A histidine in a surface loop sits at the heart of this site on the CoA-binding domain-containing protein from Cutaneotrichosporon, and a 92-residue minibinder lays its second and third helices around it. Every structure and binding outcome described here is computed rather than measured.

Target sequence: MFTEIPPHAEHFMSAPRFAVVGRVLEDDSRFDYKVLEWYTDRKLPVTGVRAPRDGYDNKKGVLGQKVVDDVVSLPDLANTSISVILHPALGIKMMHTLFPEPRRPEAEPHALWFQPGAESDEIWEFVKARGITDKVVLGDHACILVSGDDARKAPKAAL

Starting binder: SSEEIRKIFKKLDKLADRAEKALEKGDFKKLDELLEELLYETKENYMGFILENLEGTGDPESKENLKIFKKFMKRVEELVKKGDEAKKKAKQ

Predicted complex (target, then binder):
């Protein structure tokens, strides 16, 4: 079953650069690798983001892409759309980091896309409370591997 | 398949049980190790389940499995919160 283009996915894909937040393993059976590969295969500028741990060498990168330790280390958040592949217990902490009070719109990411398994009621409530619904792609069926190409090709509508 | 999904749930339950025991003992190093794997494996298996079933018919078994996964996601969220609270108290 193919789903229609998820709400806000066209805005997400309009960014000049992207990031993938997850464990970002050198393991092609894992979804964070598959999403990074999706960007890489399409020659879209992309950076991996993974928290430091023993055995990681972020300076080597993954799939030839740079990997940084934290979302705040991304070089240009305002022009970056972030694919989130984190358990929501981690994702909610990341959201508090990216969207502090008071908001700093010029330093916020362009958009976020929570891949299947990365969303929660708590993240949904956070998004509503911060007034950032138009920046976020959510939903169990909303996956960049499925809908990302259609979102790239869709006519740009007046937003 | 049902058997594969049942095996996944058994594995995740065991990880969660072990993490809960580590929390009860105040073994925060072990708790962090177990949570790191639990959080990752839960998300990965949930995403895999969703993608495998995008072509599904919405049959009762698939809906029940999704409900179980969503409940398990919340169990893990609560365990993380309890762990954070316990670590905070231990530093006070």
């Amino acid at each position: 079953m193919f789903t229609e283009i998820p709400p806000h996915a066209e805005h997400f894909m309009s960014a000049p650069r992207f990031a993938v937040v997850g464990r970002v393993l050198e393991d092609d059976s894992r979804f964070d690798y598959k999403v990074l590969e999706w960007y890489t295969d399409r020659k879209l500028p992309v950076t991996g983001v993974r928290a430091p741990r023993d055995g990681y060498d972020n300076k080597k990168g993954v799939l030839g892409q740079k990997v940084v330790d934290d979302v705040v280390s991304l070089p240009d958040l305002a022009n970056t759309s972030i694919s989130v592949i984190l358990h929501p217990a981690l994702g909610i902490k990341m959201m508090h980091t990216l969207f502090p009070e008071p908001r700093r719109p010029e330093a916020e990411p362009h958009a976020l896309w929570f891949q299947p398994g990365a969303e929660s009621d708590e993240i949904w409530e956070f998004v509503k409370a911060r007034g950032i619904t138009d920046k976020v792609v959510l939903g169990d069926h909303a996956c960049i591997l499925v809908s990302g190409d259609d979102a790239r090709k869709a006519p740009k509508a007046a937003l | 398949s049902s058997e594969e999904i049942r095996k996944i749930f058994k594995k995740l339950d065991k990880l969660a049980d072990r993490a809960e025991k580590a929390l009860e003992k105040g073994d925060f190093k072990k708790l962090d190790e177990l949570l790191e794997e639990l959080l990752y494996e839960t998300k990965e298996n949930y995403m895999g389940f969703i993608l495998e079933n995008l072509e599904g018919t919405g049959d009762p078994e698939s809906k029940e499995n999704l409900k179980i996964f969503k409940k398990f996601m919340k169990r893990v969220e609560e365990l993380v919160k309890k762990g954070d609270e316990a670590k905070k108290k231990a530093k006070q």

That histidine is the target's H87. Binder helix 2 runs from the target's R23, R30 and R53, past H87 and F31, to D140 and H141, while helix 3 passes the target's A89, K93 and E122. Each round alters the parent sequence, meaning the best design so far.

## Round 1: L54W

The swap L54W, late in helix 2, comes out ahead in the prediction and is kept. Leucine touches only the target's H141. Tryptophan also reaches the target's C143 and V146, with hydrogen bonds to the F2 backbone and from its own backbone to H141. The larger ring probably covers nonpolar surface beyond leucine's reach.

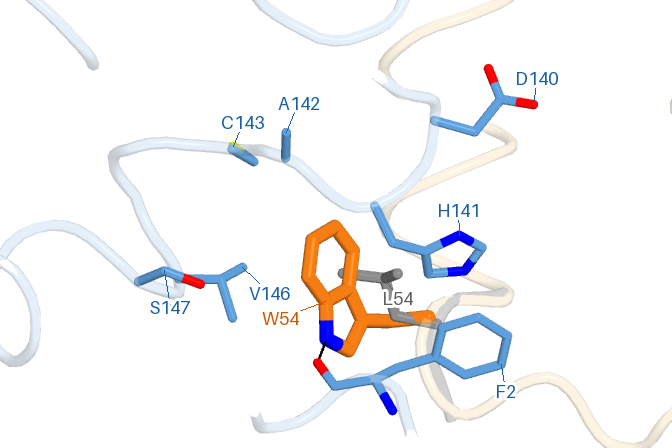
L54W near target F2, H141, C143 and V146, with the old side chain gray, the new one orange and target residues blue. These views use one predicted model apiece and draw its polar contacts as dashes; only those that persist from model to model count as bonds in the text.

## Round 2: L39Y

With L39Y in helix 2, predicted binding is much weaker. Leucine rests against the target's H87 and L90. Tyrosine leaves L90 and hydrogen-bonds to the target backbone at L86, H87 and G117, while binder T42 and K43 lose their packing against H87. The new bonds seem to come at the expense of the surrounding fit.

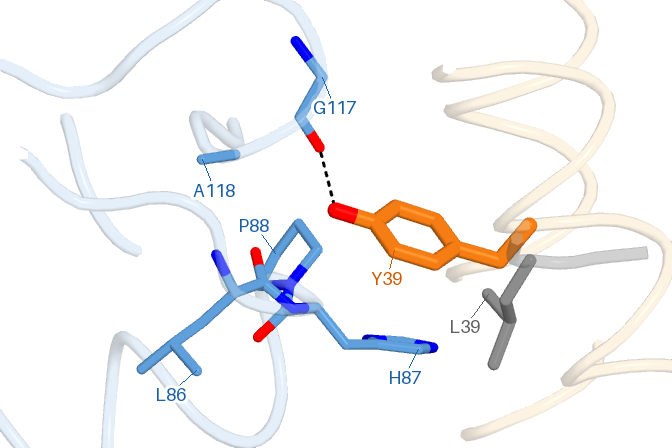
L39Y near target L86, H87, P88 and G117, with the old binder laid onto the new pose.

## Round 3: E77K

E77K, in helix 3, is expected to reduce affinity. Glutamate sits close to the like charge of target E122, and lysine turns this into a salt bridge. However, binder K81 loses its own bridge to E122, and binder E44 loses one to target R30. The new pair may simply displace an existing one.

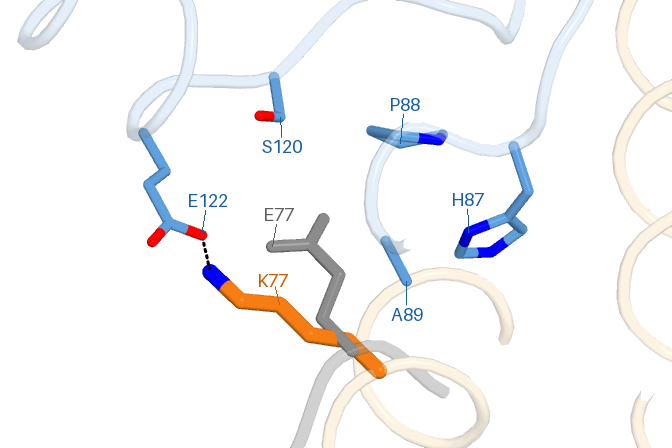
E77K beside target P88, A89 and E122.

## Round 4: Y40F

Predicted binding is stronger with Y40F, which joins L54W in the parent sequence. This helix 2 ring stays against the target's R23 and R30 but exchanges L25 for V24. Binder K43 gains a salt bridge to target D32, and binder M47 reaches target I85. The hydroxyl makes no evident hydrogen bond to the target, and removing it may let the helix settle better.

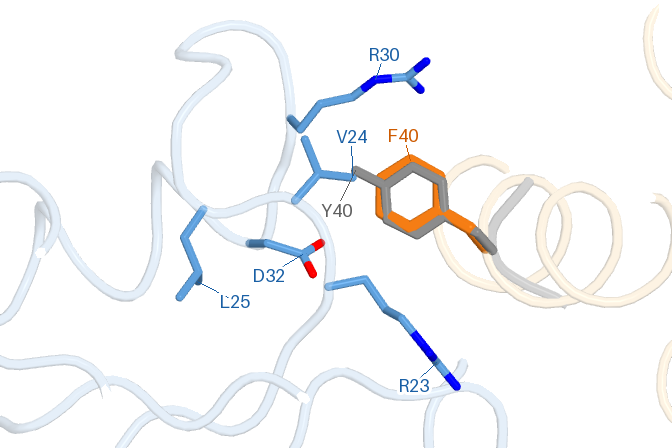
Y40F among target R23, V24, L25 and R30.

## Round 5: V80E

V80E falls far behind in the prediction. Valine on helix 3 lies against the target's A89, whereas the variant cannot be placed reliably, leaving its contacts unknown. A carboxylate is plausibly a poor partner for alanine's methyl group, since shielding a charge from water is costly.

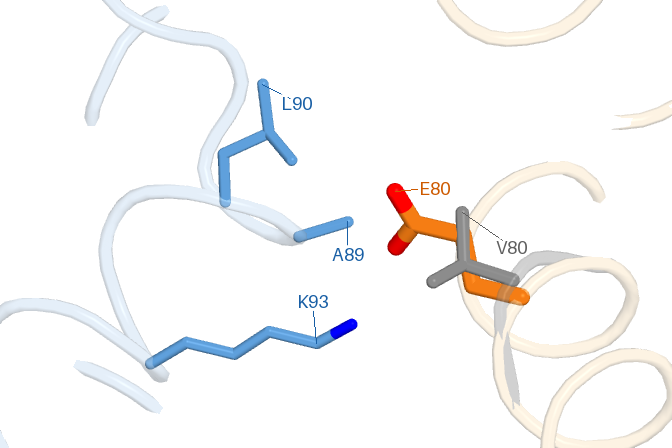
V80E near target A89, L90 and K93, with the variant laid onto the earlier design's pose.

## Round 6: E77L

E77L weakens predicted binding. Leucine keeps the contact that glutamate now makes with target A89 and removes the like charge near target E122, but binder K74 loses its salt bridge to target D121, and binder M47 leaves target I85. As with lysine, relieving an apparent repulsion brings no benefit, perhaps because glutamate helps position neighboring binder lysines.

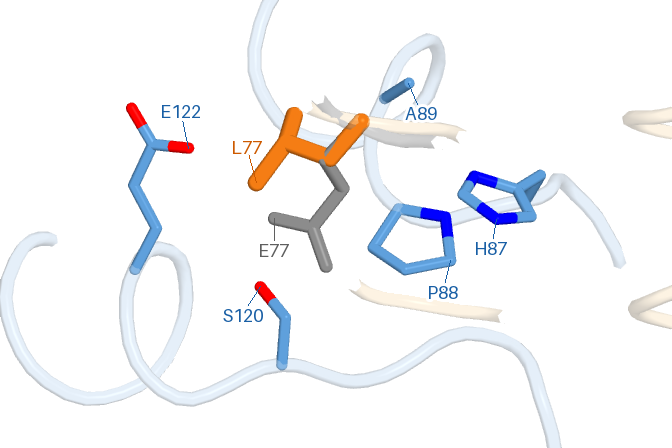
E77L beside target P88, A89 and E122.

## Round 7: L51Q

The helix 2 swap L51Q comes out behind in the prediction. Leucine spans the target's F31 and C143, while glutamine retains only F31. Binder M47 and M73 gain contacts, but binder Y46 loses its hydrogen bond to target D140. A polar amide probably suits this hydrophobic patch less well.

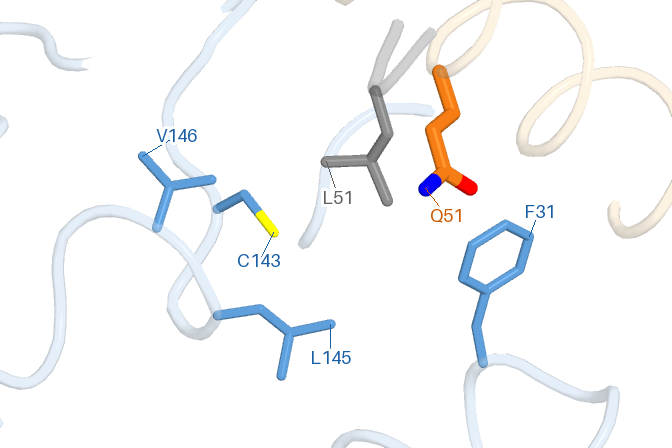
L51Q with target F31, C143, L145 and V146.

## Round 8: E41L, E77A and V80I

Together, E41L, E77A and V80I are expected to reduce affinity sharply. In the parent sequence, E41 pairs with target R30, and E77 and V80 touch target A89. No dependable arrangement emerges for the variant. Losing the salt bridge or crowding A89 could matter, but the swaps cannot be judged separately.

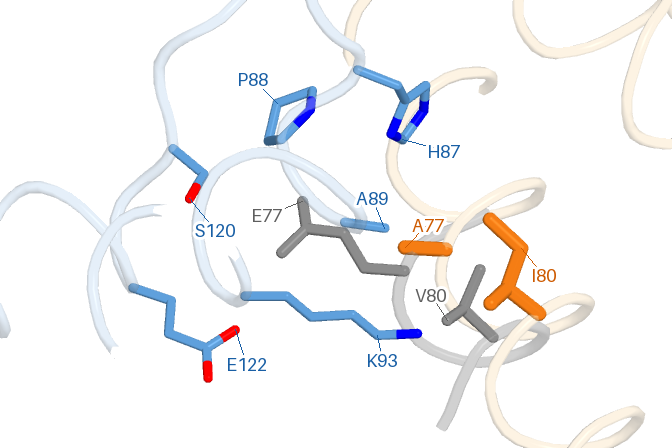
E77A and V80I near target A89, K93 and E122.

## Round 9: L39N

Predicted binding is far weaker with L39N. Leucine covers the target's H87 and L90, and with asparagine the binder's position becomes uncertain. Taken with the tyrosine result, this suggests a need for a medium-sized, nonpolar side chain.

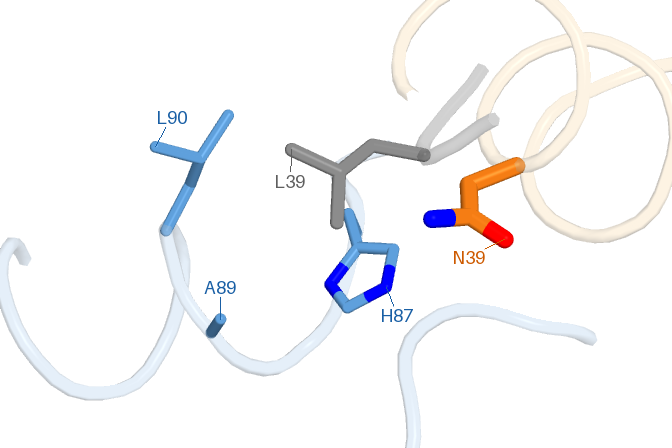
L39N beside target H87, A89 and L90.

## Round 10: F40Q, I50S and K70R

The combination of F40Q, I50S and K70R lands far behind in the prediction. Glutamine keeps target V24 but gives up the ring's packing against R23 and R30. Serine only grazes target P116, where isoleucine meets both P116 and D140. Arginine preserves lysine's salt bridge to target D140. Lost packing is a likely cause, though no single swap is isolated.

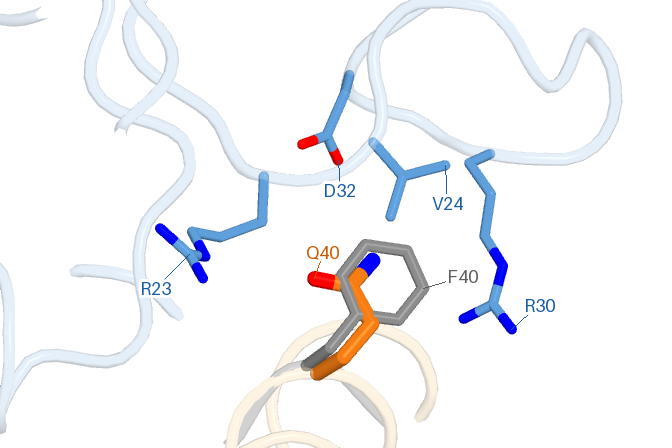
F40Q among target R23, V24, R30 and D32.

## Round 11: L39Y

L39Y, now tried on a parent sequence carrying F40, again makes predicted binding much weaker. This time, replacing the leucine against target H87 and L90 yields no trustworthy placement. The repeat supports the inference that tyrosine is too bulky here.

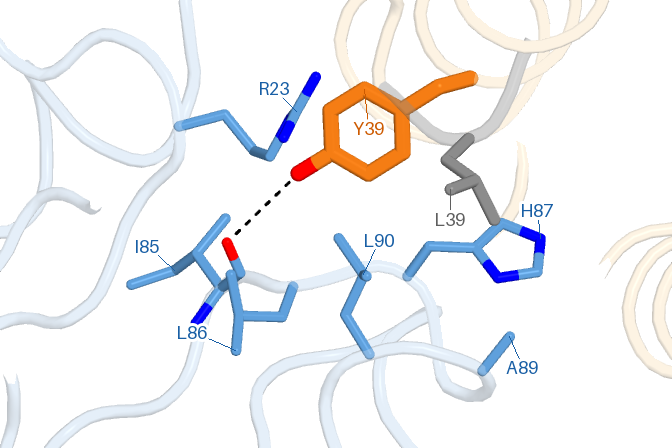
L39Y near target I85, L86, H87 and L90.

## Round 12: E55Q

E55Q leaves predicted binding essentially unchanged, and the parent sequence stands. This helix 2 glutamate only brushes the target's M1, and glutamine finds no lasting partner. The charge seems to matter little at this edge of the interface.

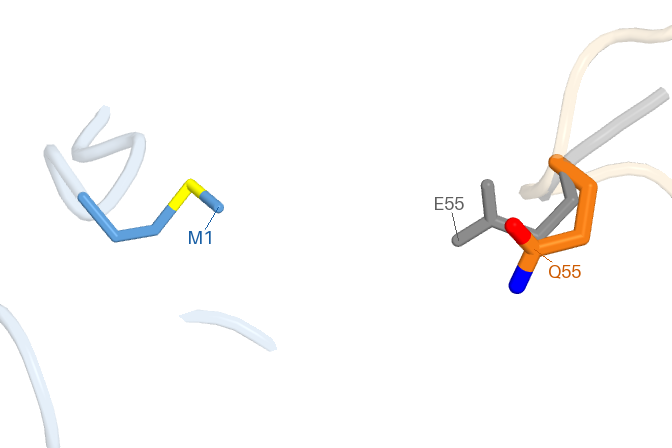
E55Q with target M1.

## Round 13: L66I

L66I comes out about level in the prediction and is not adopted. Both isomers, on helix 3, make only glancing contact with target D140. Binder Y46 and M73 lose some packing, so the contacts do not fully explain the tie.

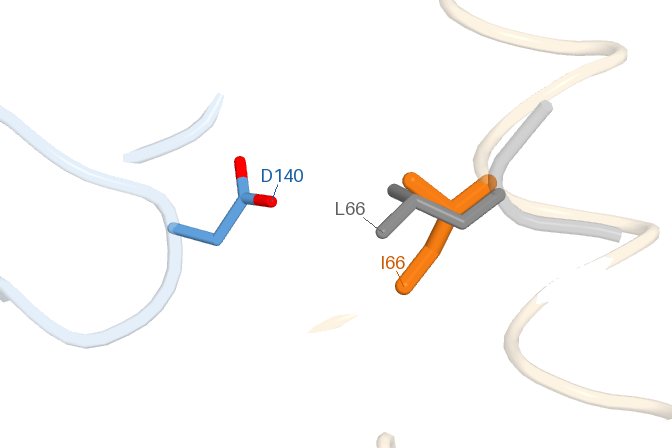
L66I with target D140.

## Round 14: E44F

A large drop in affinity is expected from E44F. In the middle of helix 2, glutamate lies against the target's R30 and F31, forming a salt bridge with the first and a hydrogen bond with the backbone of the second. Phenylalanine's side chain can make neither bond, which may be why the variant has no well-defined placement.

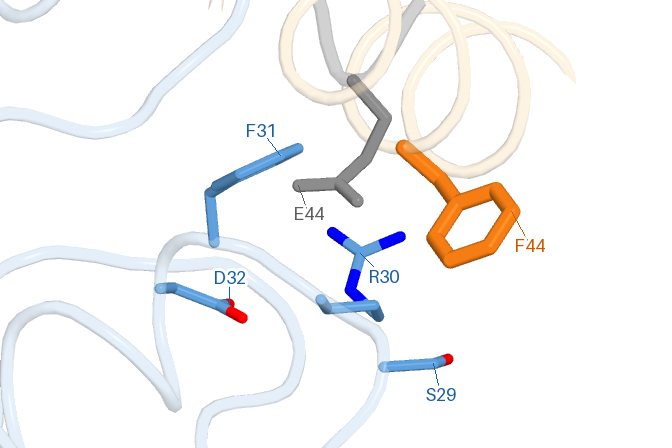
E44F beside target S29, R30, F31 and D32.

## Round 15: I50M, W54F and L66F

With I50M, W54F and L66F, predicted binding is much weaker. Methionine keeps target P116 and D140 and adds H141, while binder F66 now presses on D140. Binder F54 touches target F2, D140 and H141, but lacks tryptophan's reach to C143 and V146 and the backbone hydrogen bond to H141. That loss, or crowding around D140, could be responsible, but the effects are entangled.

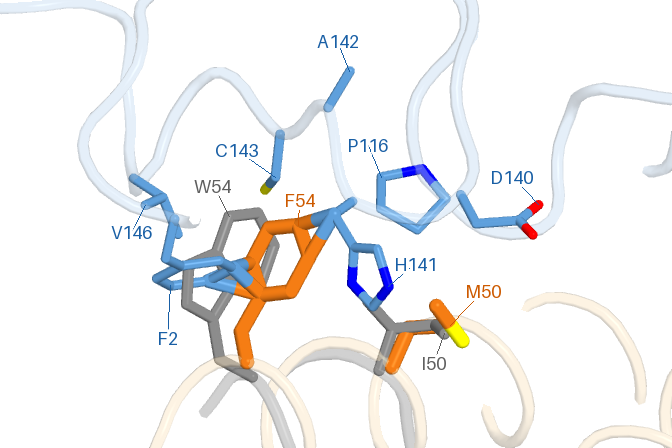
W54F and I50M near target P116, D140, H141, C143 and V146.

## Round 16: L39H, F40Q and M47D

L39H, F40Q and M47D together fall far behind in the prediction. In the parent sequence, L39 meets target H87 and L90, F40 meets target R23, V24 and R30, and M47 nestles among target F31, I85, Q115 and P116. The variant sits differently, and none of the new residues holds a stable contact. Making so much of helix 2's binding face polar probably removes its hydrophobic anchoring.

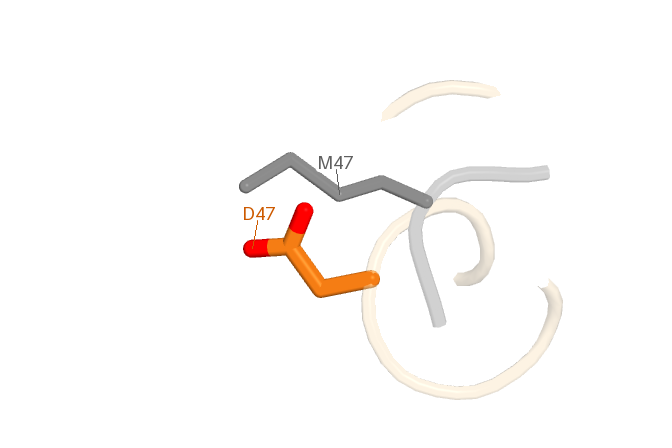
M47D with the old binder laid onto the new pose and no target residue close enough to draw.

## Round 17: F40D, K43L and D84E

F40D, K43L and D84E are jointly expected to enhance affinity, and all are kept. Aspartate trades ring packing for salt bridges to target R23 and R53, plus a hydrogen bond from its backbone to R30. Leucine gives up lysine's bridge to target D32 and contact with H87, keeps I85 and G117, and adds L86 and A118. Glutamate at binder position 84 maintains the bridge to target K93.

An acid suits the arginines in a way that neutral glutamine cannot, and leucine suits its largely nonpolar neighbors. Either could explain the gain, but none of these swaps is tested alone.

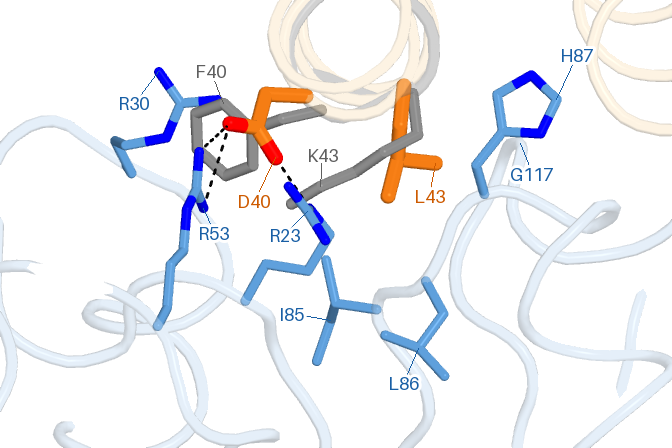
K43L and F40D among target R23, R30, R53, I85, L86 and G117.

## What the predictions favor

The design from round 17 is the best overall, with much stronger predicted binding than the start and a confidently modelled interface. Its net swaps are Y40D, K43L, L54W and D84E.

Final binder: SSEEIRKIFKKLDKLADRAEKALEKGDFKKLDELLEELLDETLENYMGFILENWEGTGDPESKENLKIFKKFMKRVEELVKKGEEAKKKAKQ

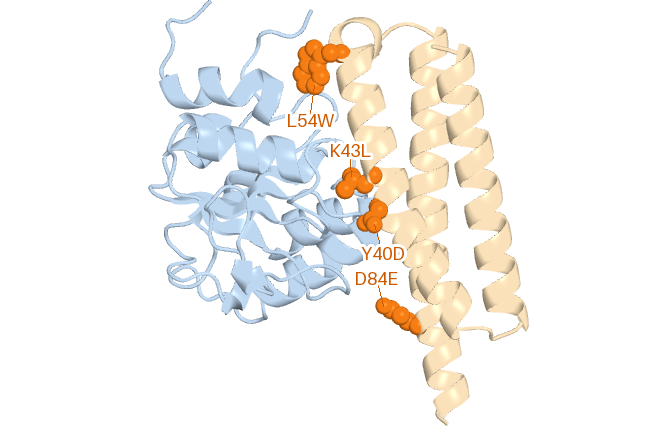
The whole final complex, with the target pale blue, the binder pale orange and side chains that differ from the start as orange spheres.

The predictions favor a hydrophobic stripe along binder helix 2: leucine at 39 against target H87 and L90, leucine at 51 against target F31 and C143, and tryptophan at 54 across target H141, C143 and V146. Binder L43, M47 and I50 complete the stripe, though their support comes only from combined swaps. On helix 3, valine at 80 suits target A89.

Acidic side chains are favored facing the target's arginines. The clearest case is binder E44, which also hydrogen-bonds to the target backbone, accompanied by binder E36, D40 and E41. Phenylalanine is a workable alternative at position 40. Around the rim, binder K70, K81 and E84 pair with target D140, E122 and K93, respectively.

Conservative swaps at binder positions 55 and 66 make little predicted difference. The predictions disfavor bulky or polar residues at 39, polar substitutions in the stripe, an aromatic ring at 44, an acid at 80, and replacing binder E77 merely because it lies near a like charge.